The target's chain ends in a tryptophan, the largest of the amino acid side chains, and the starting design gathered residues from neighbouring helices around it. That target is a putative phage DNA-packaging protein from Staphylococcaceae, and the design is a 74-residue minibinder. Every structure and every effect on binding described here came from computation, not experiment.

Target sequence: MTPDDVRAINEWSKAQYDDARLNVLIEKYIGVAEAYCNHEFSEPYPEGVQLFVAKSIKQFEIEFLSGRSMGSVSYTFKDDVGLTQYLKRYRKMVW

Starting binder: SPDEAEQERIDANDRRLFRKLLAIRRRRGLSLAQARDEMRRMIAAKLPDAGPDEIEMHLDILWRKFMRWLAAIA

Co-folded model of the target and the binder:
Amino acid sequence: MTPDDVRAINEWSKAQYDDARLNVLIEKYIGVAEAYCNHEFSEPYPEGVQLFVAKSIKQFEIEFLSGRSMGSVSYTFKDDVGLTQYLKRYRKMVW
Amino acid sequence: SPDEAEQERIDANDRRLFRKLLAIRRRRGLSLAQARDEMRRMIAAKLPDAGPDEIEMHLDILWRKFMRWLAAIA
């Protein structure tokens, strides 16, 4: 998953946001998705995982701009807008 | 290939559920409807935060797979 994938999903221009920053956030939210689903993903990522990652980055940027973010890299994920709905079908149950 | 190995891990995990459910069905004399209800309870136990719609989604997928598996081992 690339910065341009995030931009495409969020309807951002190619000039918006730094690629290095987006790559850090992509890695972060893939990890959150993997923890939620109890499942490691690899390329090509399922569509719902890509939507979750891109929309989580958008929500993070909105919260950062509003000043609600502490600016911490370790900011704990909270699903205030129900973005985990995109992940539910990928949740792994171990039997 | 990595994709084939992952699919086999998923299939093996599904078969563990199916063997457990079949054993429960045989031990308790469950009807198919009762076995489906048991699968619902097993899913709910694995996902305690899941609402009814999420549980039914997983149940629809796994029950279809179970019925195919039963037909295949007949």

In the starting model, binder residues Arg16, Leu17, Met42, Ile43 and Lys46 surrounded that tryptophan, Trp95. The target's nearby Met93 lay against binder Ile43, Lys46, Leu47 and His58, while binder Asp49 and Glu54 met a basic patch formed by target Lys88 and Arg91. Each mutant was built on the best binder so far, the working design, and compared with it. All mutations were in the binder.

## Positions 13, 17 and 58

Swapped into the working design, Asn13Trp/Leu17Val/His58Ser severely impaired predicted binding. Binder Asn13 had hydrogen-bonded to the backbone of target Met93 and Trp95, and Leu17 had rested against that tryptophan. Binder His58 had bonded to the target's Lys88 backbone and touched Met93. The mutant had no reliable placement, and no single mutation could be blamed.

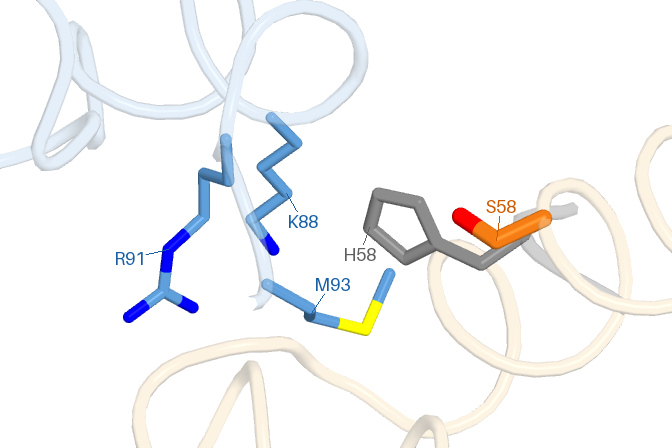
His58Ser overlaid on the earlier pose, with the old side chain gray, the new one orange, and target Lys88, Arg91 and Met93 blue. The close-ups each come from a single predicted structure, whose polar contacts are dashed; a bond that most other predictions lack is treated as absent in the text.

## Positions 6, 42 and 54

Here Glu6Lys/Met42Leu/Glu54Arg sharply lowered predicted binding, leaving no trustworthy complex. Binder Glu6 had only grazed target His39, and Met42 had lain against target Trp95. Binder Glu54 had formed salt bridges with target Lys88 and Arg91, so arginine there plausibly turned attraction into repulsion.

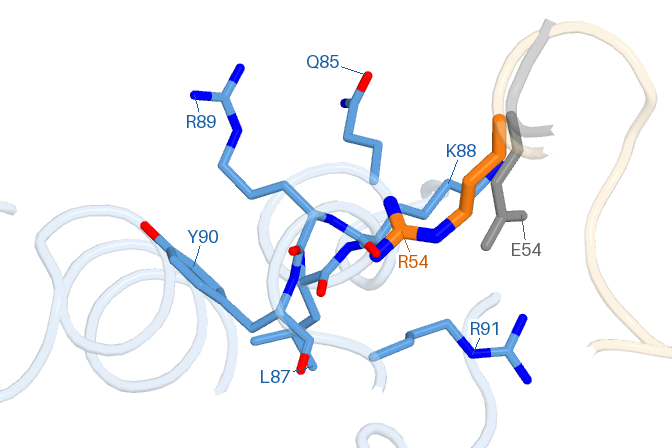
Glu54Arg overlaid on the earlier pose, near target Lys88, Arg89 and Arg91.

## Positions 16, 58 and 62

The binder with Arg16Asn/His58Phe/Leu62Lys was predicted to fall far short of the working design. Binder Arg16 had flanked target Trp95, and Leu62 had brushed target Met93 and Trp95. The new arrangement was uncertain, but phenylalanine cannot supply histidine's hydrogen bond, and lysine may have brought charge too near those nonpolar side chains.

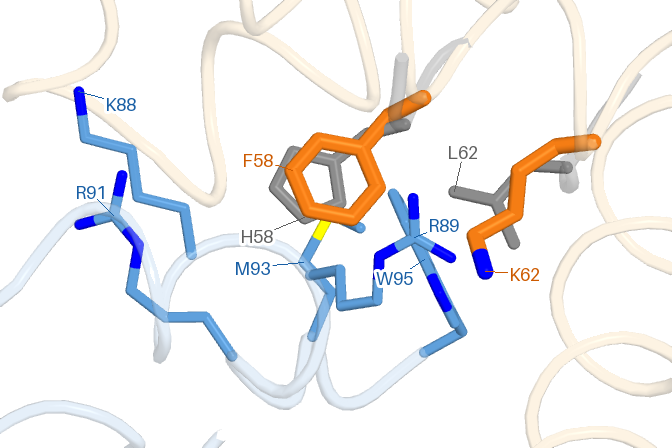
His58Phe and Leu62Lys with target Lys88, Met93 and Trp95.

## Position 7

In the model, Gln7Leu seemed to bind more strongly than the working design. Glutamine had made no steady contact, whereas leucine settled against target Arg89 and Tyr90. A nonpolar side chain probably suited the tyrosine ring and arginine's hydrocarbon stem. Binder Asp3, also in the first helix, gained contact with target Pro46 and a hydrogen bond to Tyr90. This mutant became the working design.

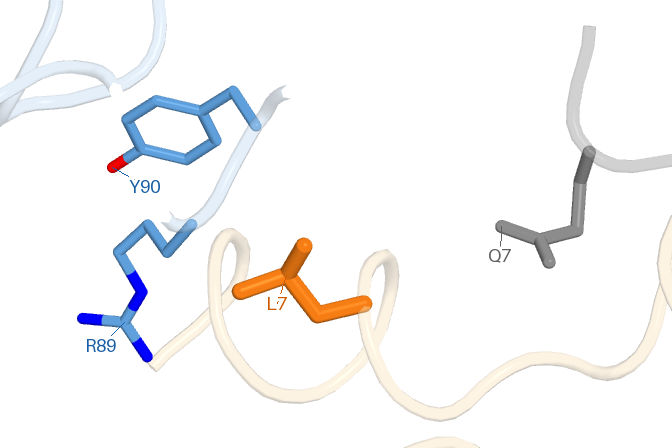
Gln7Leu beside target Arg89 and Tyr90, with the old binder overlaid on the new pose.

## Positions 4, 42 and 43

Against the target, Glu4Lys/Met42Val/Ile43Val was computed to perform far worse than the working design. Binder Glu4 had formed a salt bridge with target Arg89, and Met42 and Ile43 had together covered parts of target Met93 and Trp95. Reversed charge or shorter side chains could have been responsible, but no dependable structure emerged.

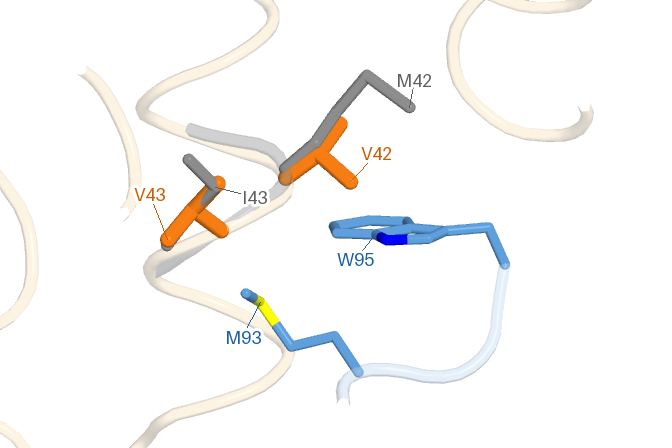
Ile43Val and Met42Val overlaid on the earlier pose, with target Met93 and Trp95.

## Position 49

Introducing Asp49Trp greatly weakened predicted binding. This binder loop aspartate had paired with target Arg91, whereas tryptophan found no steady partner. Binder Glu54 also lost its salt bridge to target Lys88, and binder Asp3 came away from target Pro46. The charge pair may therefore have helped seat the wider interface.

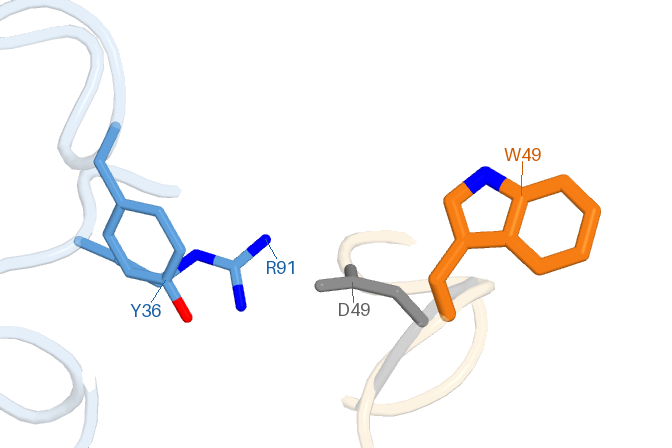
Asp49Trp with target Tyr36 and Arg91.

## Positions 17, 47 and 54

Here Leu17Tyr/Leu47Asn/Glu54Gln cut modelled binding steeply and left the binder's position unresolved. The leucines had touched target Trp95 and Met93, respectively. Glutamine kept roughly the shape of binder Glu54 but lacked the charge behind its salt bridges. Any of these mutations could have contributed.

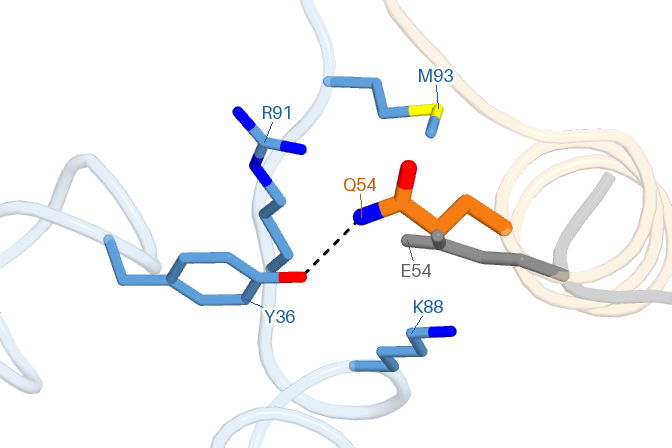
Glu54Gln with target Tyr36, Lys88, Arg91 and Met93.

## Position 17

The binder with Leu17Glu trailed the working design by a wide predicted margin and could not be placed reliably. Leucine, in the second helix, had offered target Trp95 a greasy surface. Burying a carboxylate there would strip away its water, a likely reason for the loss.

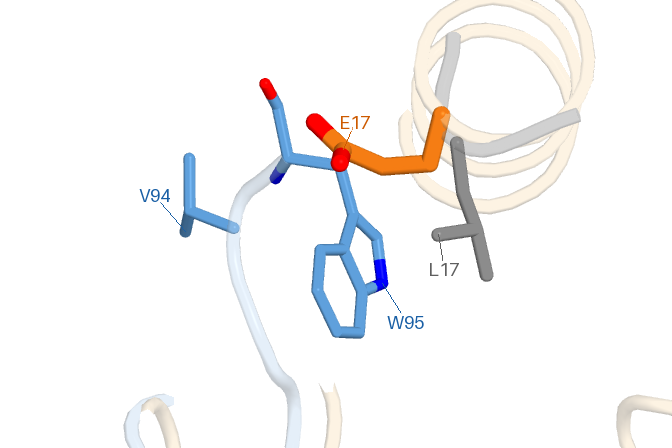
Leu17Glu overlaid on the earlier pose, beside target Val94 and Trp95.

## Positions 7, 50 and 54

Leu7Val/Ala50Gly/Glu54Met appeared, by computation, to bind far less strongly than the working design. With no credible complex, the reasons remained guesses. Valine had less reach toward target Arg89 and Tyr90, glycine may have loosened a loop that skimmed target Arg91, and methionine could not form glutamate's salt bridges.

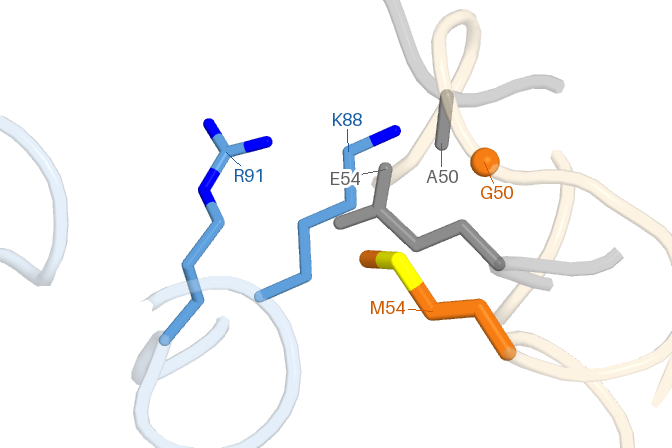
Glu54Met and Ala50Gly with target Lys88 and Arg91.

## Positions 3, 7 and 47

Asp3Glu/Leu7Lys/Leu47Lys fared much worse than the working design in the prediction, with no settled binding mode. Binder Asp3 had met target Pro46 and Tyr90, and glutamate preserved its charge. The lysines replaced nonpolar contacts with target Arg89, Tyr90 and Met93, and were perhaps repelled by this basic stretch.

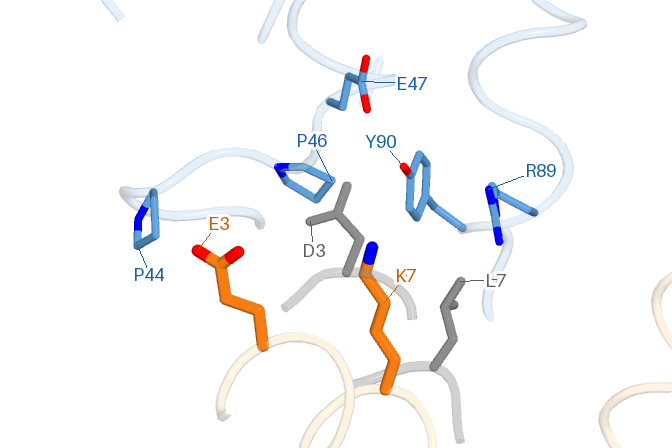
Asp3Glu and Leu7Lys overlaid on the earlier pose, near target Pro46, Arg89 and Tyr90.

## Position 10

Placed in the working design, Ile10Glu left predicted binding about the same. Neither side chain at this loop position made steady contact with the target, which probably explains the tolerance. The mutation was not kept.

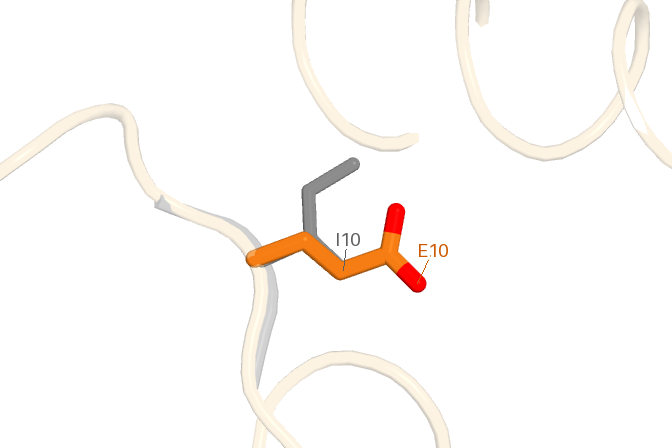
Ile10Glu, with no target residue close enough to be drawn.

## Positions 7, 46 and 62

Here Leu7His/Lys46Glu/Leu62Tyr lowered computed binding. Binder His7 only grazed target Arg89, giving up leucine's fit against Arg89 and Tyr90. Binder Glu46 still touched target Met93 and Trp95 but lost lysine's hydrogen bond to the Val94 backbone. Binder Tyr62 gained packing against target Met93 and Trp95 and a hydrogen bond to the latter, apparently too little to compensate.

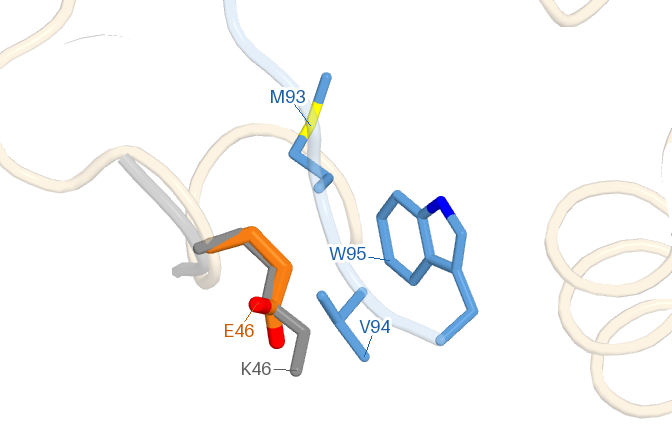
Lys46Glu with target Met93, Val94 and Trp95.

## Position 47

The binder with Leu47Asn alone was predicted to underperform the working design badly, and its placement was unreliable. Leucine had nestled against target Met93, and a polar amide was probably a poor partner for methionine. This mutation by itself could account for the earlier Leu17Tyr/Leu47Asn/Glu54Gln result.

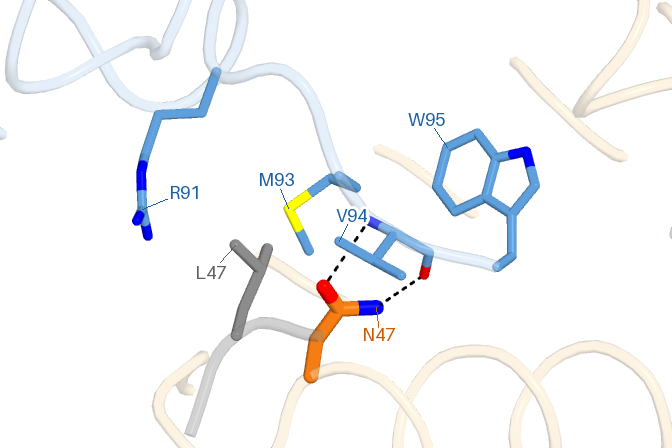
Leu47Asn with target Arg91, Met93, Val94 and Trp95.

## Glutamate at position 3

Asp3Glu seemed, in the model, to bind about as strongly as the working design. Glutamate kept the contact with target Pro46 and the hydrogen bond to Tyr90, adding packing against Tyr90 and a bond to the target's Glu47 backbone. Binder Leu7, however, lost contact with target Arg89, perhaps cancelling the gain. Aspartate stayed.

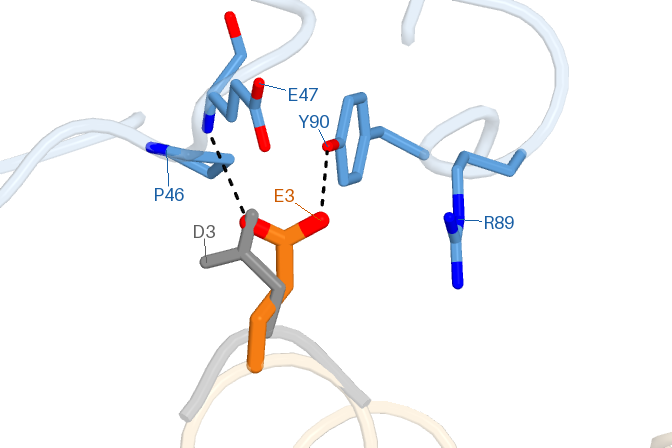
Asp3Glu with target Pro46, Glu47, Arg89 and Tyr90.

## Positions 15, 22 and 61

Against the target, Arg15Glu/Leu22Arg/Ile61Arg was predicted to perform better than the working design. Binder positions 15 and 22 made no steady contact before or after. Ile61 had made none either, but arginine there hydrogen-bonded to the backbone of target Arg89, despite bringing like charges close. That bond is a plausible cause, though no mutant isolated it. All three mutations were carried forward.

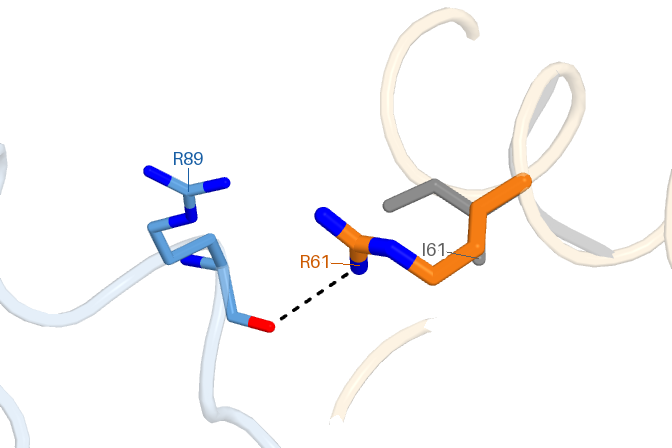
Ile61Arg beside target Arg89.

## Threonine at position 3

Swapped into the new working design, Asp3Thr impaired predicted binding. Aspartate had lain against target Pro46 and Tyr90 and hydrogen-bonded to the tyrosine, whereas threonine held no steady contact. Binder Leu7 lost target Arg89, and binder Asp11 lost a salt bridge to target Lys92. New contacts from binder Ser1 and Pro2 to target Ser42 and His39 suggested that the first helix had shifted without its carboxylate anchor.

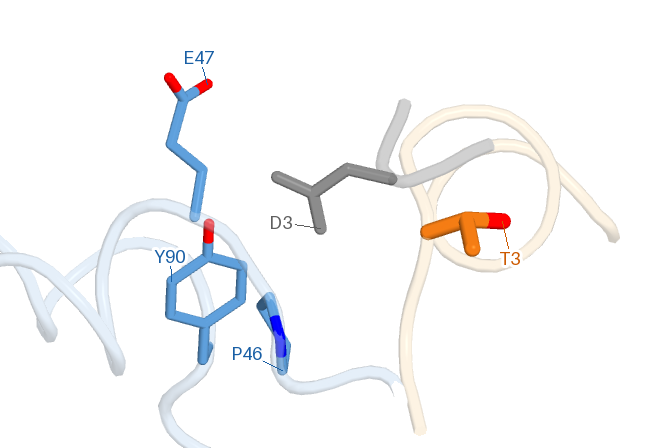
Asp3Thr with target Pro46, Glu47 and Tyr90.

## Positions 11, 42 and 57

Here Asp11Asn/Met42Tyr/Met57Arg drastically lowered expected binding, and no convincing complex formed. Asparagine removed the charge that had paired with target Lys92, and tyrosine may have crowded target Trp95. Binder Met57 had rested against target Lys88 and Arg89, where arginine risked repulsion. These effects could not be separated.

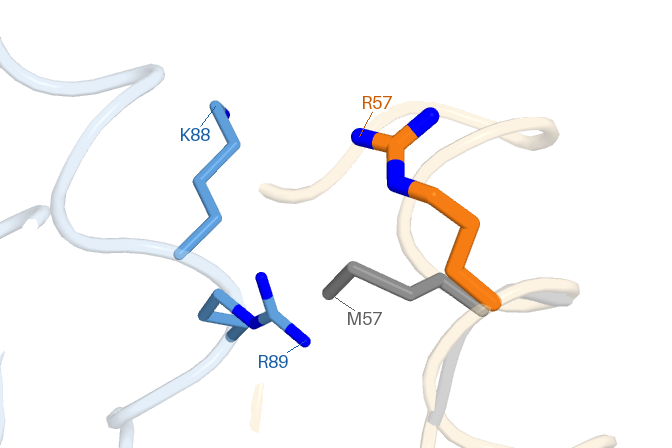
Met57Arg overlaid on the earlier pose, beside target Lys88 and Arg89.

## What this target wants

The best design carried Gln7Leu/Arg15Glu/Leu22Arg/Ile61Arg. Its interface was modelled with confidence, and its predicted binding was far better than the starting binder's.

Final binder: SPDEAELERIDANDERLFRKLRAIRRRRGLSLAQARDEMRRMIAAKLPDAGPDEIEMHLDRLWRKFMRWLAAIA

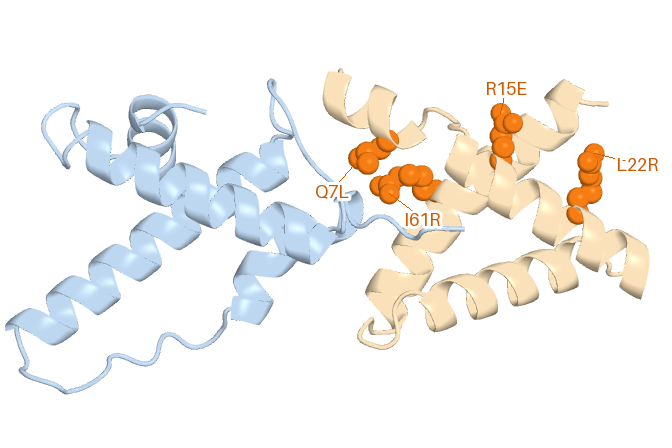
The whole final complex, with the target pale blue, the binder pale orange, and side chains that differ from the start as orange spheres.

The predictions favor a nonpolar cradle for target Met93 and Trp95. The clearest evidence came from binder Leu17 and Leu47, where a single charged or polar replacement was very costly. Binder Arg16, Met42, Ile43, Lys46 and His58 completed the cradle, with Asn13, Lys20, Lys46 and His58 hydrogen-bonding to the target backbone, though none of these was tested alone.

Around the cradle, they favor acidic binder residues facing the target's basic ones: Asp49 for Arg91 and, on less direct evidence, Glu54 for Lys88 and Arg91, Glu4 for Arg89, and Asp11 for Lys92. Near target Tyr90, they favor leucine at binder position 7 and either aspartate or glutamate at position 3.

The changes to avoid, by these predictions, are making the cradle's leucines polar and removing those acids. Adding positive charge opposite the basic stretch also looked risky, although binder Arg61 suggested it can be accommodated when the side chain reaches the target backbone.